# Side-chain requirements of a nanobody against a Desulfarculus LysM protein

## The target and its site

The target was a LysM peptidoglycan-binding domain-containing protein from Desulfarculus, of which the sequence used may represent a single domain. The binder was a nanobody (VHH) of 120 residues, numbered here sequentially along the chain rather than by an antibody convention.

Target sequence: MPTTYTVEKCDDLWSISAKPQIYNDPWLWCLLYNANKDKIKNPNKLKVGTVLTVPRGVSDADKADARKCSMKFPKYMPPKGAKRYCPPK

Starting nanobody: QVKLQQSGGGLVQPGGSLRLSCAASESISGFNVMGWYRQAPGNQRELVATITSGGTTIYADSVKGRFTISRDNAKNTVYLQMNNLEPGDTAVYYCNLYRVGRDGRGYNYWGQGTQVTVSS

Predicted structure:
């Protein structure tokens, strides 16, 4: 289970958190945000190449707190009329 | 291309119930998160409820205890049961299916929207 993740083009914390090798749960993205606040100014605009710490060994209670954190941010508002905010390759 | 067909909206009195449906053109078992968002005029689109592929549900505080998200994998359909509706629930409701593709990228698919109006 990797302890770091390098940001790729079209990533956001939601999509990174959803990856099976990361958390397989997009609602846990606050775990990434809180661990990488010094590297992330806007959780919806990540710099390609940024190396993120991926917290492991997180308790069920801390996961529940992370999901509450993730719900509080107005972090993702789908663009009006947009099908995708980043096209597939 | 995944297509989502929504149904089940309409006009209802306060205290009433509606069930929204979102039928997908392919298997929903391949999506990481499925759910419902709503948008009232002049407001940003907001979370209502989601369900993960593993069955974890999340509800906005304003709808907890009144709304229930569910799915039927055999019918490729996501449901939102809305009970005890209030005027503040008036909005266009959108279903959303989200998955990380084989290329590692996130894909969002949105339904066309259905109007829910709660008015006496």
């Amino acid at each position: 289970m990797p302890t770091t993740y390098t940001v790729e083009k079209c990533d956001d914390l939601w999509s990174i958190s959803a990856k099976p090798q990361i958390y397989n749960d997009p609602w846990l993205w606050c775990l990434l945000y809180n661990a990488n606040k010094d590297k992330i100014k806007n959780p919806n605009k990540l710099k390609v190449g940024t190396v993120l710490t991926v917290p492991r060994g997180v308790s069920d209670a801390d996961k529940a707190d992370a999901r509450k954190c993730s719900m509080k941010f107005p972090k993702y508002m789908p663009p009006k009329g947009a099908k995708r905010y980043c096209p597939p390759k | 291309q995944v297509k989502l067909q929504q149904s089940g909206g309409g006009l209802v009195q306060p205290g009433g119930s509606l069930r929204l449906s979102c039928a997908a053109s392919e298997s929903i078992s391949g999506f990481n998160v499925m759910g419902w968002y709503r948008q009232a005029p002049g407001n940003q689109r907001e979370l209502v409820a989601t369900i993960t592929s593993g069955g974890t549900t999340i509800y906005a505080d304003s709808v907890k205890g009144r709304f229930t998200i569910s799915r039927d994998n055999a019918k490729n359909t996501v449901y939102l049961q809305m009970n005890n509706l209030e005027p503040g629930d008036t909005a266009v409701y959108y279903c959303n299916l989200y998955r990380v593709g084989r290329d590692g990228r996130g894909y969002n698919y949105w339904g066309q929207g259905t109007q829910v109006t709660v008015s006496s």

The site on the target combined helical residues, including Trp14, Ser15, Ala18, Arg67 and Met71, with loop residues such as Lys19, Asn24, Pro26, Trp27 and Arg84. All structures and binding effects described here were computed, and none was measured. Each design made one substitution in the running best, which was initially the starting nanobody.

## CDR3 and the Trp14 helix

The first design, Tyr98→Gln, replaced a CDR3 ring that rested against the target's Trp14 and Ser15. Its predicted binding was judged worse than that of the running best. The variant could not be placed reliably on the target, possibly because a flexible amide is a poor substitute for a broad ring beside tryptophan.

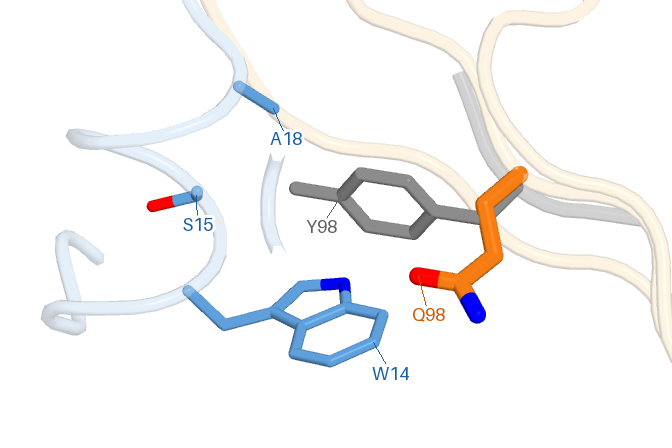
Tyr98→Gln laid onto the earlier pose near Trp14, Ser15 and Ala18, with the old side chain gray, the new one orange and target residues blue. Each close-up shows one of several predicted models, with close polar atoms joined by dashes; some don't hold up in repeat predictions, and the text doesn't count them.

Tyr98→Thr put a short, branched residue in place of the same ring. The prediction classed it as affinity-reducing. The binding geometry was again uncertain, and threonine probably lacked the reach to cover Trp14.

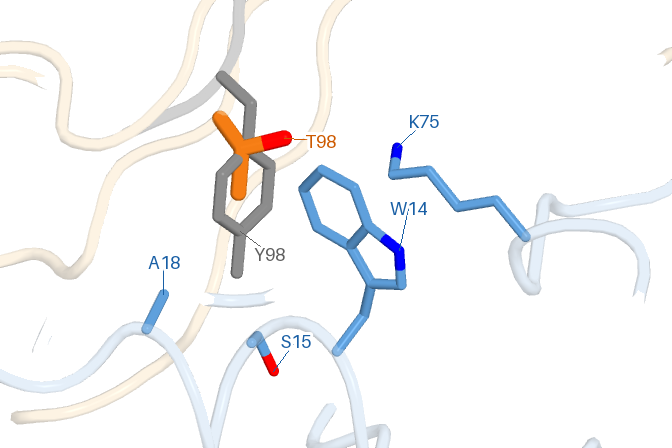
Tyr98→Thr with target residues Trp14, Ser15, Ala18 and Lys75.

Val100→Ile lengthened a CDR3 side chain that lay against the target's Ala18. The variant was predicted to bind about as tightly as the running best and was not retained. Ile100 met the target's Lys19 instead, while binder Val33 gained contact with target Trp14 and binder Arg105 lost contact with target Cys10. These gains and losses may have cancelled.

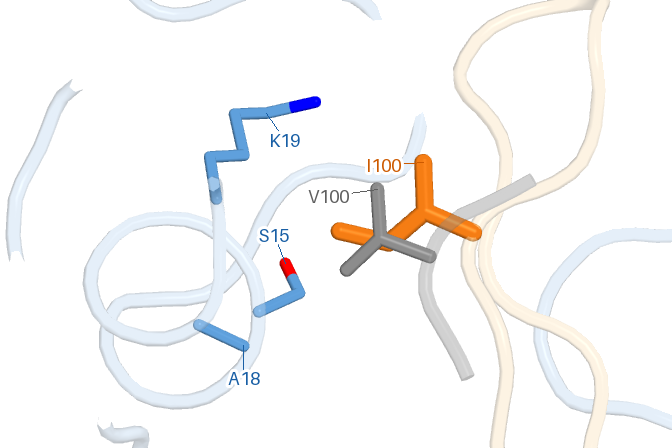
Val100→Ile with target residues Ser15, Ala18 and Lys19.

Tyr98→Ser kept a hydroxyl but removed the ring that met the target's Trp14 and Ser15. This was predicted to weaken binding. No dependable pose emerged, which suggested that a hydroxyl on a small residue could not replace the lost surface.

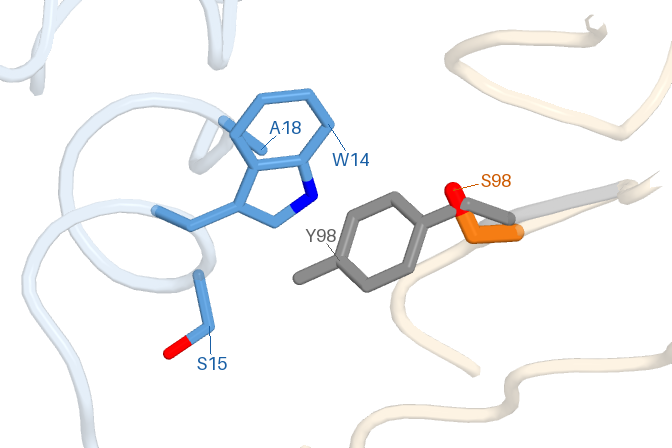
Tyr98→Ser laid onto the earlier pose near target residues Trp14, Ser15 and Ala18.

Tyr98→Phe did the converse, keeping the ring that faced Trp14 and Ser15 and removing the hydroxyl. Computed affinity turned out higher, and this design became the running best. Phe98 retained both contacts and added the target's Ala18, while binder Arg105 gained a hydrogen bond to the backbone of target Pro87. A wholly nonpolar ring probably settled more easily against the helix, with no hydroxyl to strip of water.

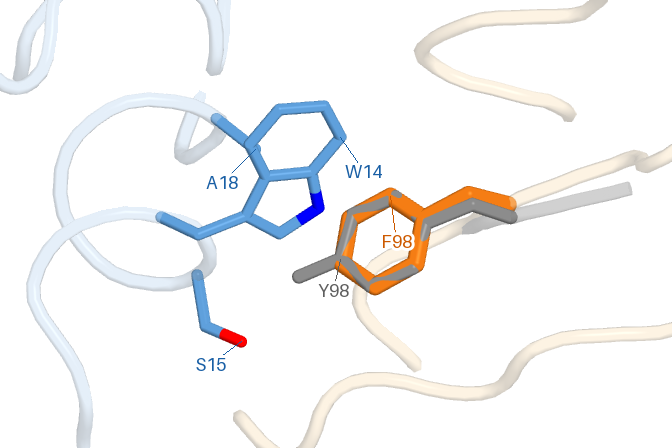
Tyr98→Phe with target residues Trp14, Ser15 and Ala18.

Asp103→Phe altered a CDR3 residue that had no persistent contact with the target. Predicted binding was judged worse than that of the running best. The new ring only grazed the target's Glu8. The contacts offered no clear explanation, although a largely exposed hydrophobic group may have been unfavourable.

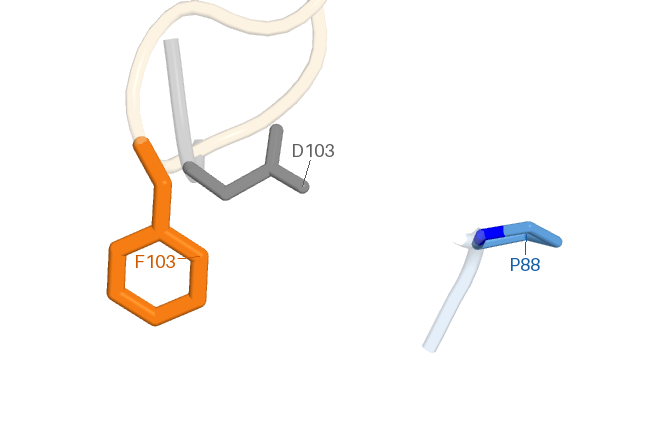
Asp103→Phe with target residue Pro88.

## CDR2 and the surfaces around Trp27 and Trp14

Ile58→His changed a CDR2 residue that nestled against the target's Trp27, Arg67 and Met71. It was classed as strongly affinity-reducing in the prediction. No trustworthy arrangement of the complex was found. A flat, polar imidazole was probably ill suited to a patch that had accommodated a branched hydrocarbon.

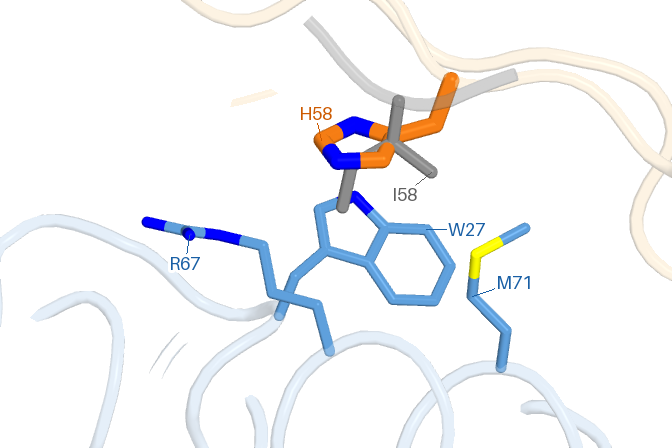
Ile58→His with target residues Trp27, Arg67 and Met71.

Ser53→Thr added a methyl group to a CDR2 residue that only brushed the target's Asn24. The modelled complex was about as tight as that of the running best, which stayed in place. Thr53 made no lasting contact, so little appeared to have been gained or lost.

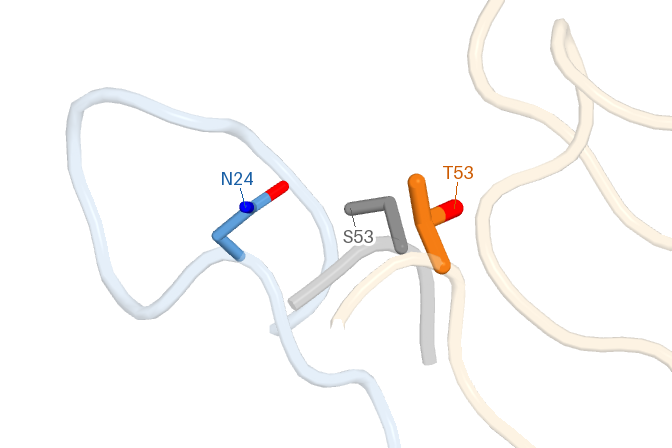
Ser53→Thr with target residue Asn24.

In CDR3, Phe98→Leu replaced the ring touching the target's Trp14, Ser15 and Ala18 with an aliphatic group. It was predicted to weaken binding greatly, and the variant's position on the target was unresolved. Taken with the polar replacements, this implied that position 98 needed the size and flat shape of an aromatic ring, and that hydrophobicity alone was insufficient.

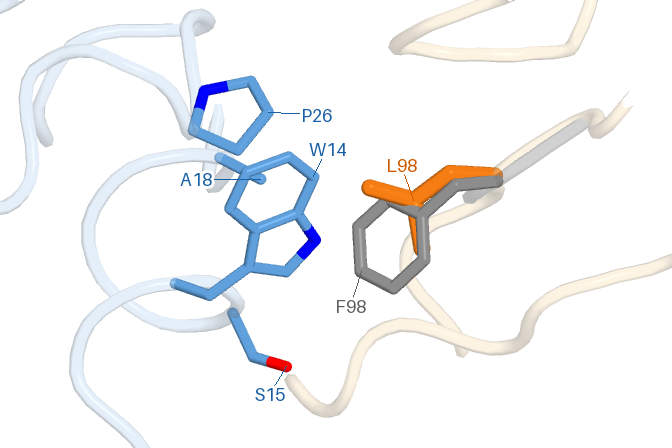
Phe98→Leu laid onto the earlier pose near target residues Trp14, Ser15, Ala18 and Pro26.

Ser53→Asp introduced a negative charge at the CDR2 position that skirted the target's Asn24. Expected affinity was essentially unchanged, and the substitution was not kept. Like threonine, aspartate found no regular partner, consistent with a tolerant position at the edge of this interface.

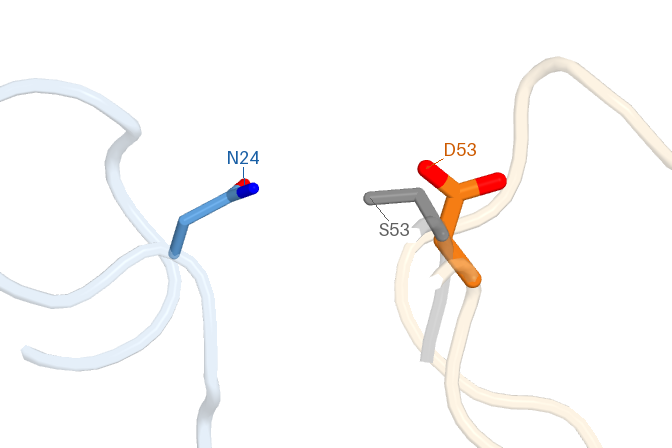
Ser53→Asp with target residue Asn24.

Ile58→Tyr placed a large ring where isoleucine met the target's Trp27, Arg67 and Met71. Its predicted binding was judged far worse than that of the running best. As with histidine, the pose was unreliable, suggesting that this patch suited a compact aliphatic residue better than a polar ring.

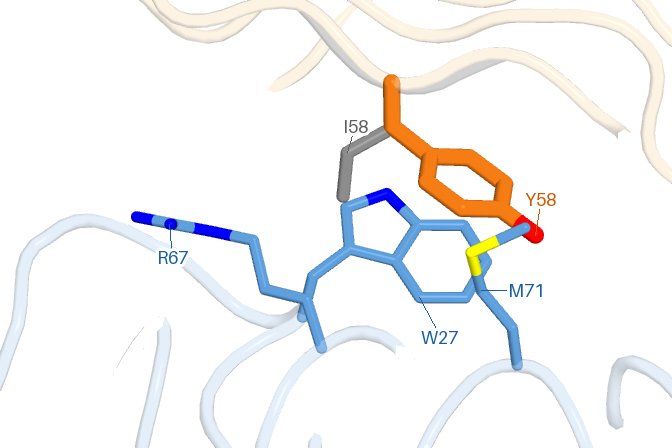
Ile58→Tyr laid onto the earlier pose near target residues Trp27, Arg67 and Met71.

Thr50→Arg replaced a CDR2 residue that both lay against the target's Trp27 and hydrogen-bonded to it. The calculation classed this as strongly affinity-reducing. It yielded no convincing binding mode. Arginine was probably too long for this close contact, and may also have brought positive charge near the target's Arg67.

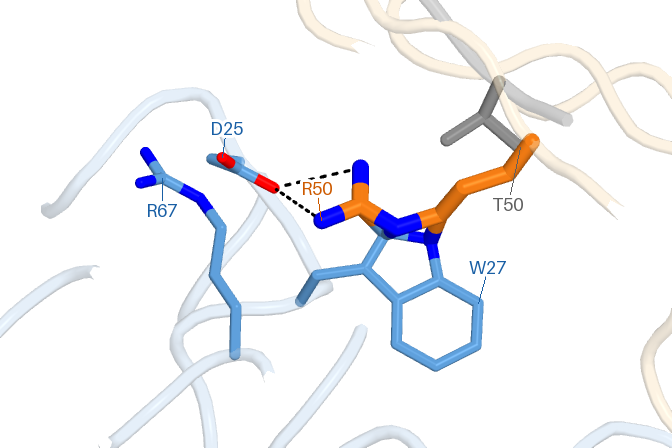
Thr50→Arg with target residues Asp25, Trp27 and Arg67.

## CDR1 and the flank of CDR3

Asn32→Trp enlarged a CDR1 residue that hydrogen-bonded to the backbone of the target's Ala18. The variant was predicted to bind far less tightly than the running best. Its placement was uncertain, plausibly because the rigid indole was too bulky for a site that had held a small amide.

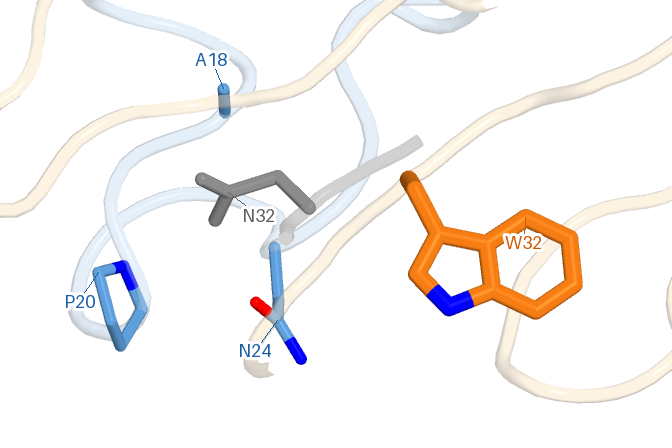
Asn32→Trp with target residues Ala18, Pro20 and Asn24.

Asn108→Asp gave a negative charge to a CDR3 residue in marginal contact with the target's Pro78. This was predicted to strengthen binding, and the design became the running best, carrying Phe98 with it. Asp108 formed a salt bridge with the target's Arg84 and a hydrogen bond to its Tyr76, although binder Arg105 lost its bond to the target's Pro87 backbone. The charge pairing, achieved with almost no change in size, probably outweighed that loss.

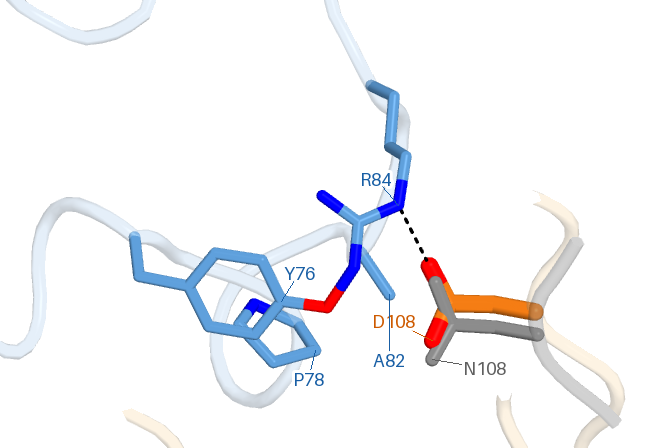
Asn108→Asp with target residues Tyr76, Pro78, Ala82 and Arg84.

Asn32→Gln added one methylene to the CDR1 amide that touched the target's Ala18 and bonded to its backbone. Computed affinity turned out far higher, making this design the running best. Gln32 gave up the backbone bond but stayed against Ala18, and it now contacted and hydrogen-bonded to the target's Asn24. Binder Ser53 also bonded to Asn24 and binder Thr56 met target Arg67, while binder Asp108 lost its bond to target Tyr76. The longer amide seemed to supply reach without the bulk of tryptophan, perhaps seating CDR2 more closely as well.

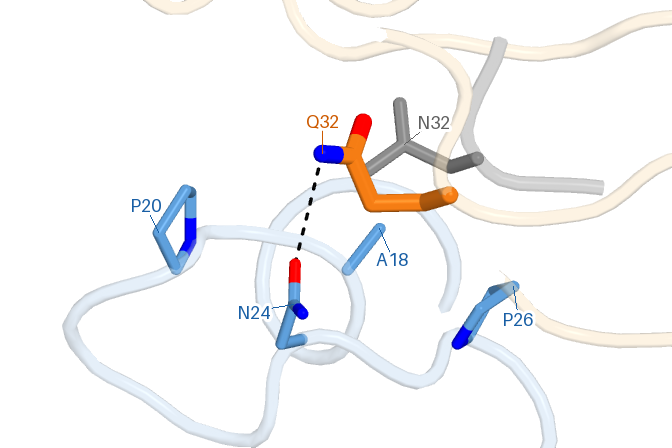
Asn32→Gln with target residues Ala18, Pro20, Asn24 and Pro26.

Gly106→His added a side chain where CDR3 passed lightly over the target's Ser15. Predicted binding was judged worse, and the running best was kept. His106 hydrogen-bonded to the backbone of the target's Cys10 and leaned on its Ser15 and Arg84, and binder Arg105 reached target Pro88. However, the backbone of binder Gly104 lost its hydrogen bond to target Lys19. The new contacts may have come at the cost of a loop shape that glycine allowed.

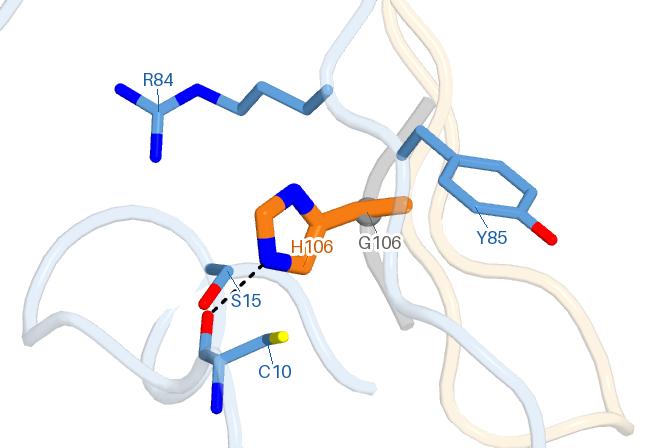
Gly106→His with target residues Cys10, Ser15, Arg84 and Tyr85.

## The complex as a whole

The best design overall combined Asn32→Gln, Tyr98→Phe and Asn108→Asp. It was predicted to bind far better than the starting nanobody, and its interface was modelled with confidence.

Final nanobody: QVKLQQSGGGLVQPGGSLRLSCAASESISGFQVMGWYRQAPGNQRELVATITSGGTTIYADSVKGRFTISRDNAKNTVYLQMNNLEPGDTAVYYCNLFRVGRDGRGYDYWGQGTQVTVSS

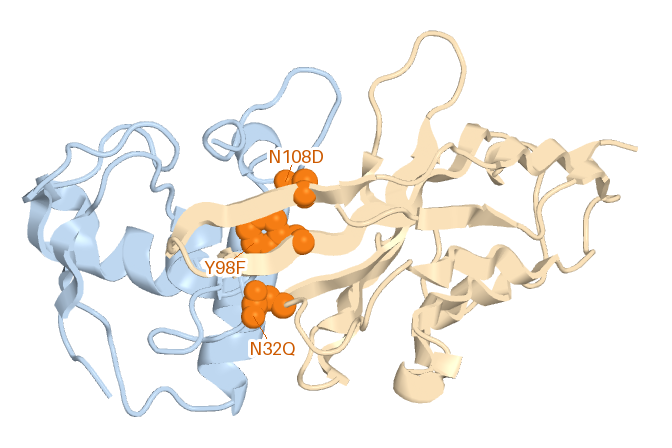
The whole final complex, with the target pale blue, the binder pale orange and the side chains that differ from the start as orange spheres.

The predictions favoured a nonpolar aromatic ring at binder position 98, covering the target's Trp14, Ser15 and Ala18. Around the target's Trp27, they favoured the compact Ile58 and the small, hydrogen-bonding Thr50. Polar residues were preferred where they could reach a partner: glutamine at position 32 for the target's Asn24, and aspartate at position 108 for its Arg84. Binder Val33 and Leu47 also touched the target's Pro26 and Trp27, respectively, but were never varied. Position 100 accepted valine or isoleucine. Position 53 tolerated threonine and aspartate, although both were tried before Ser53 gained its bond to Asn24.

The substitutions to avoid, according to the predictions, were non-aromatic residues at position 98, polar rings at 58, arginine at 50, and bulky rings at 32, 103 or 106. On this surface, they favoured modest adjustments of polarity, charge and length over added bulk.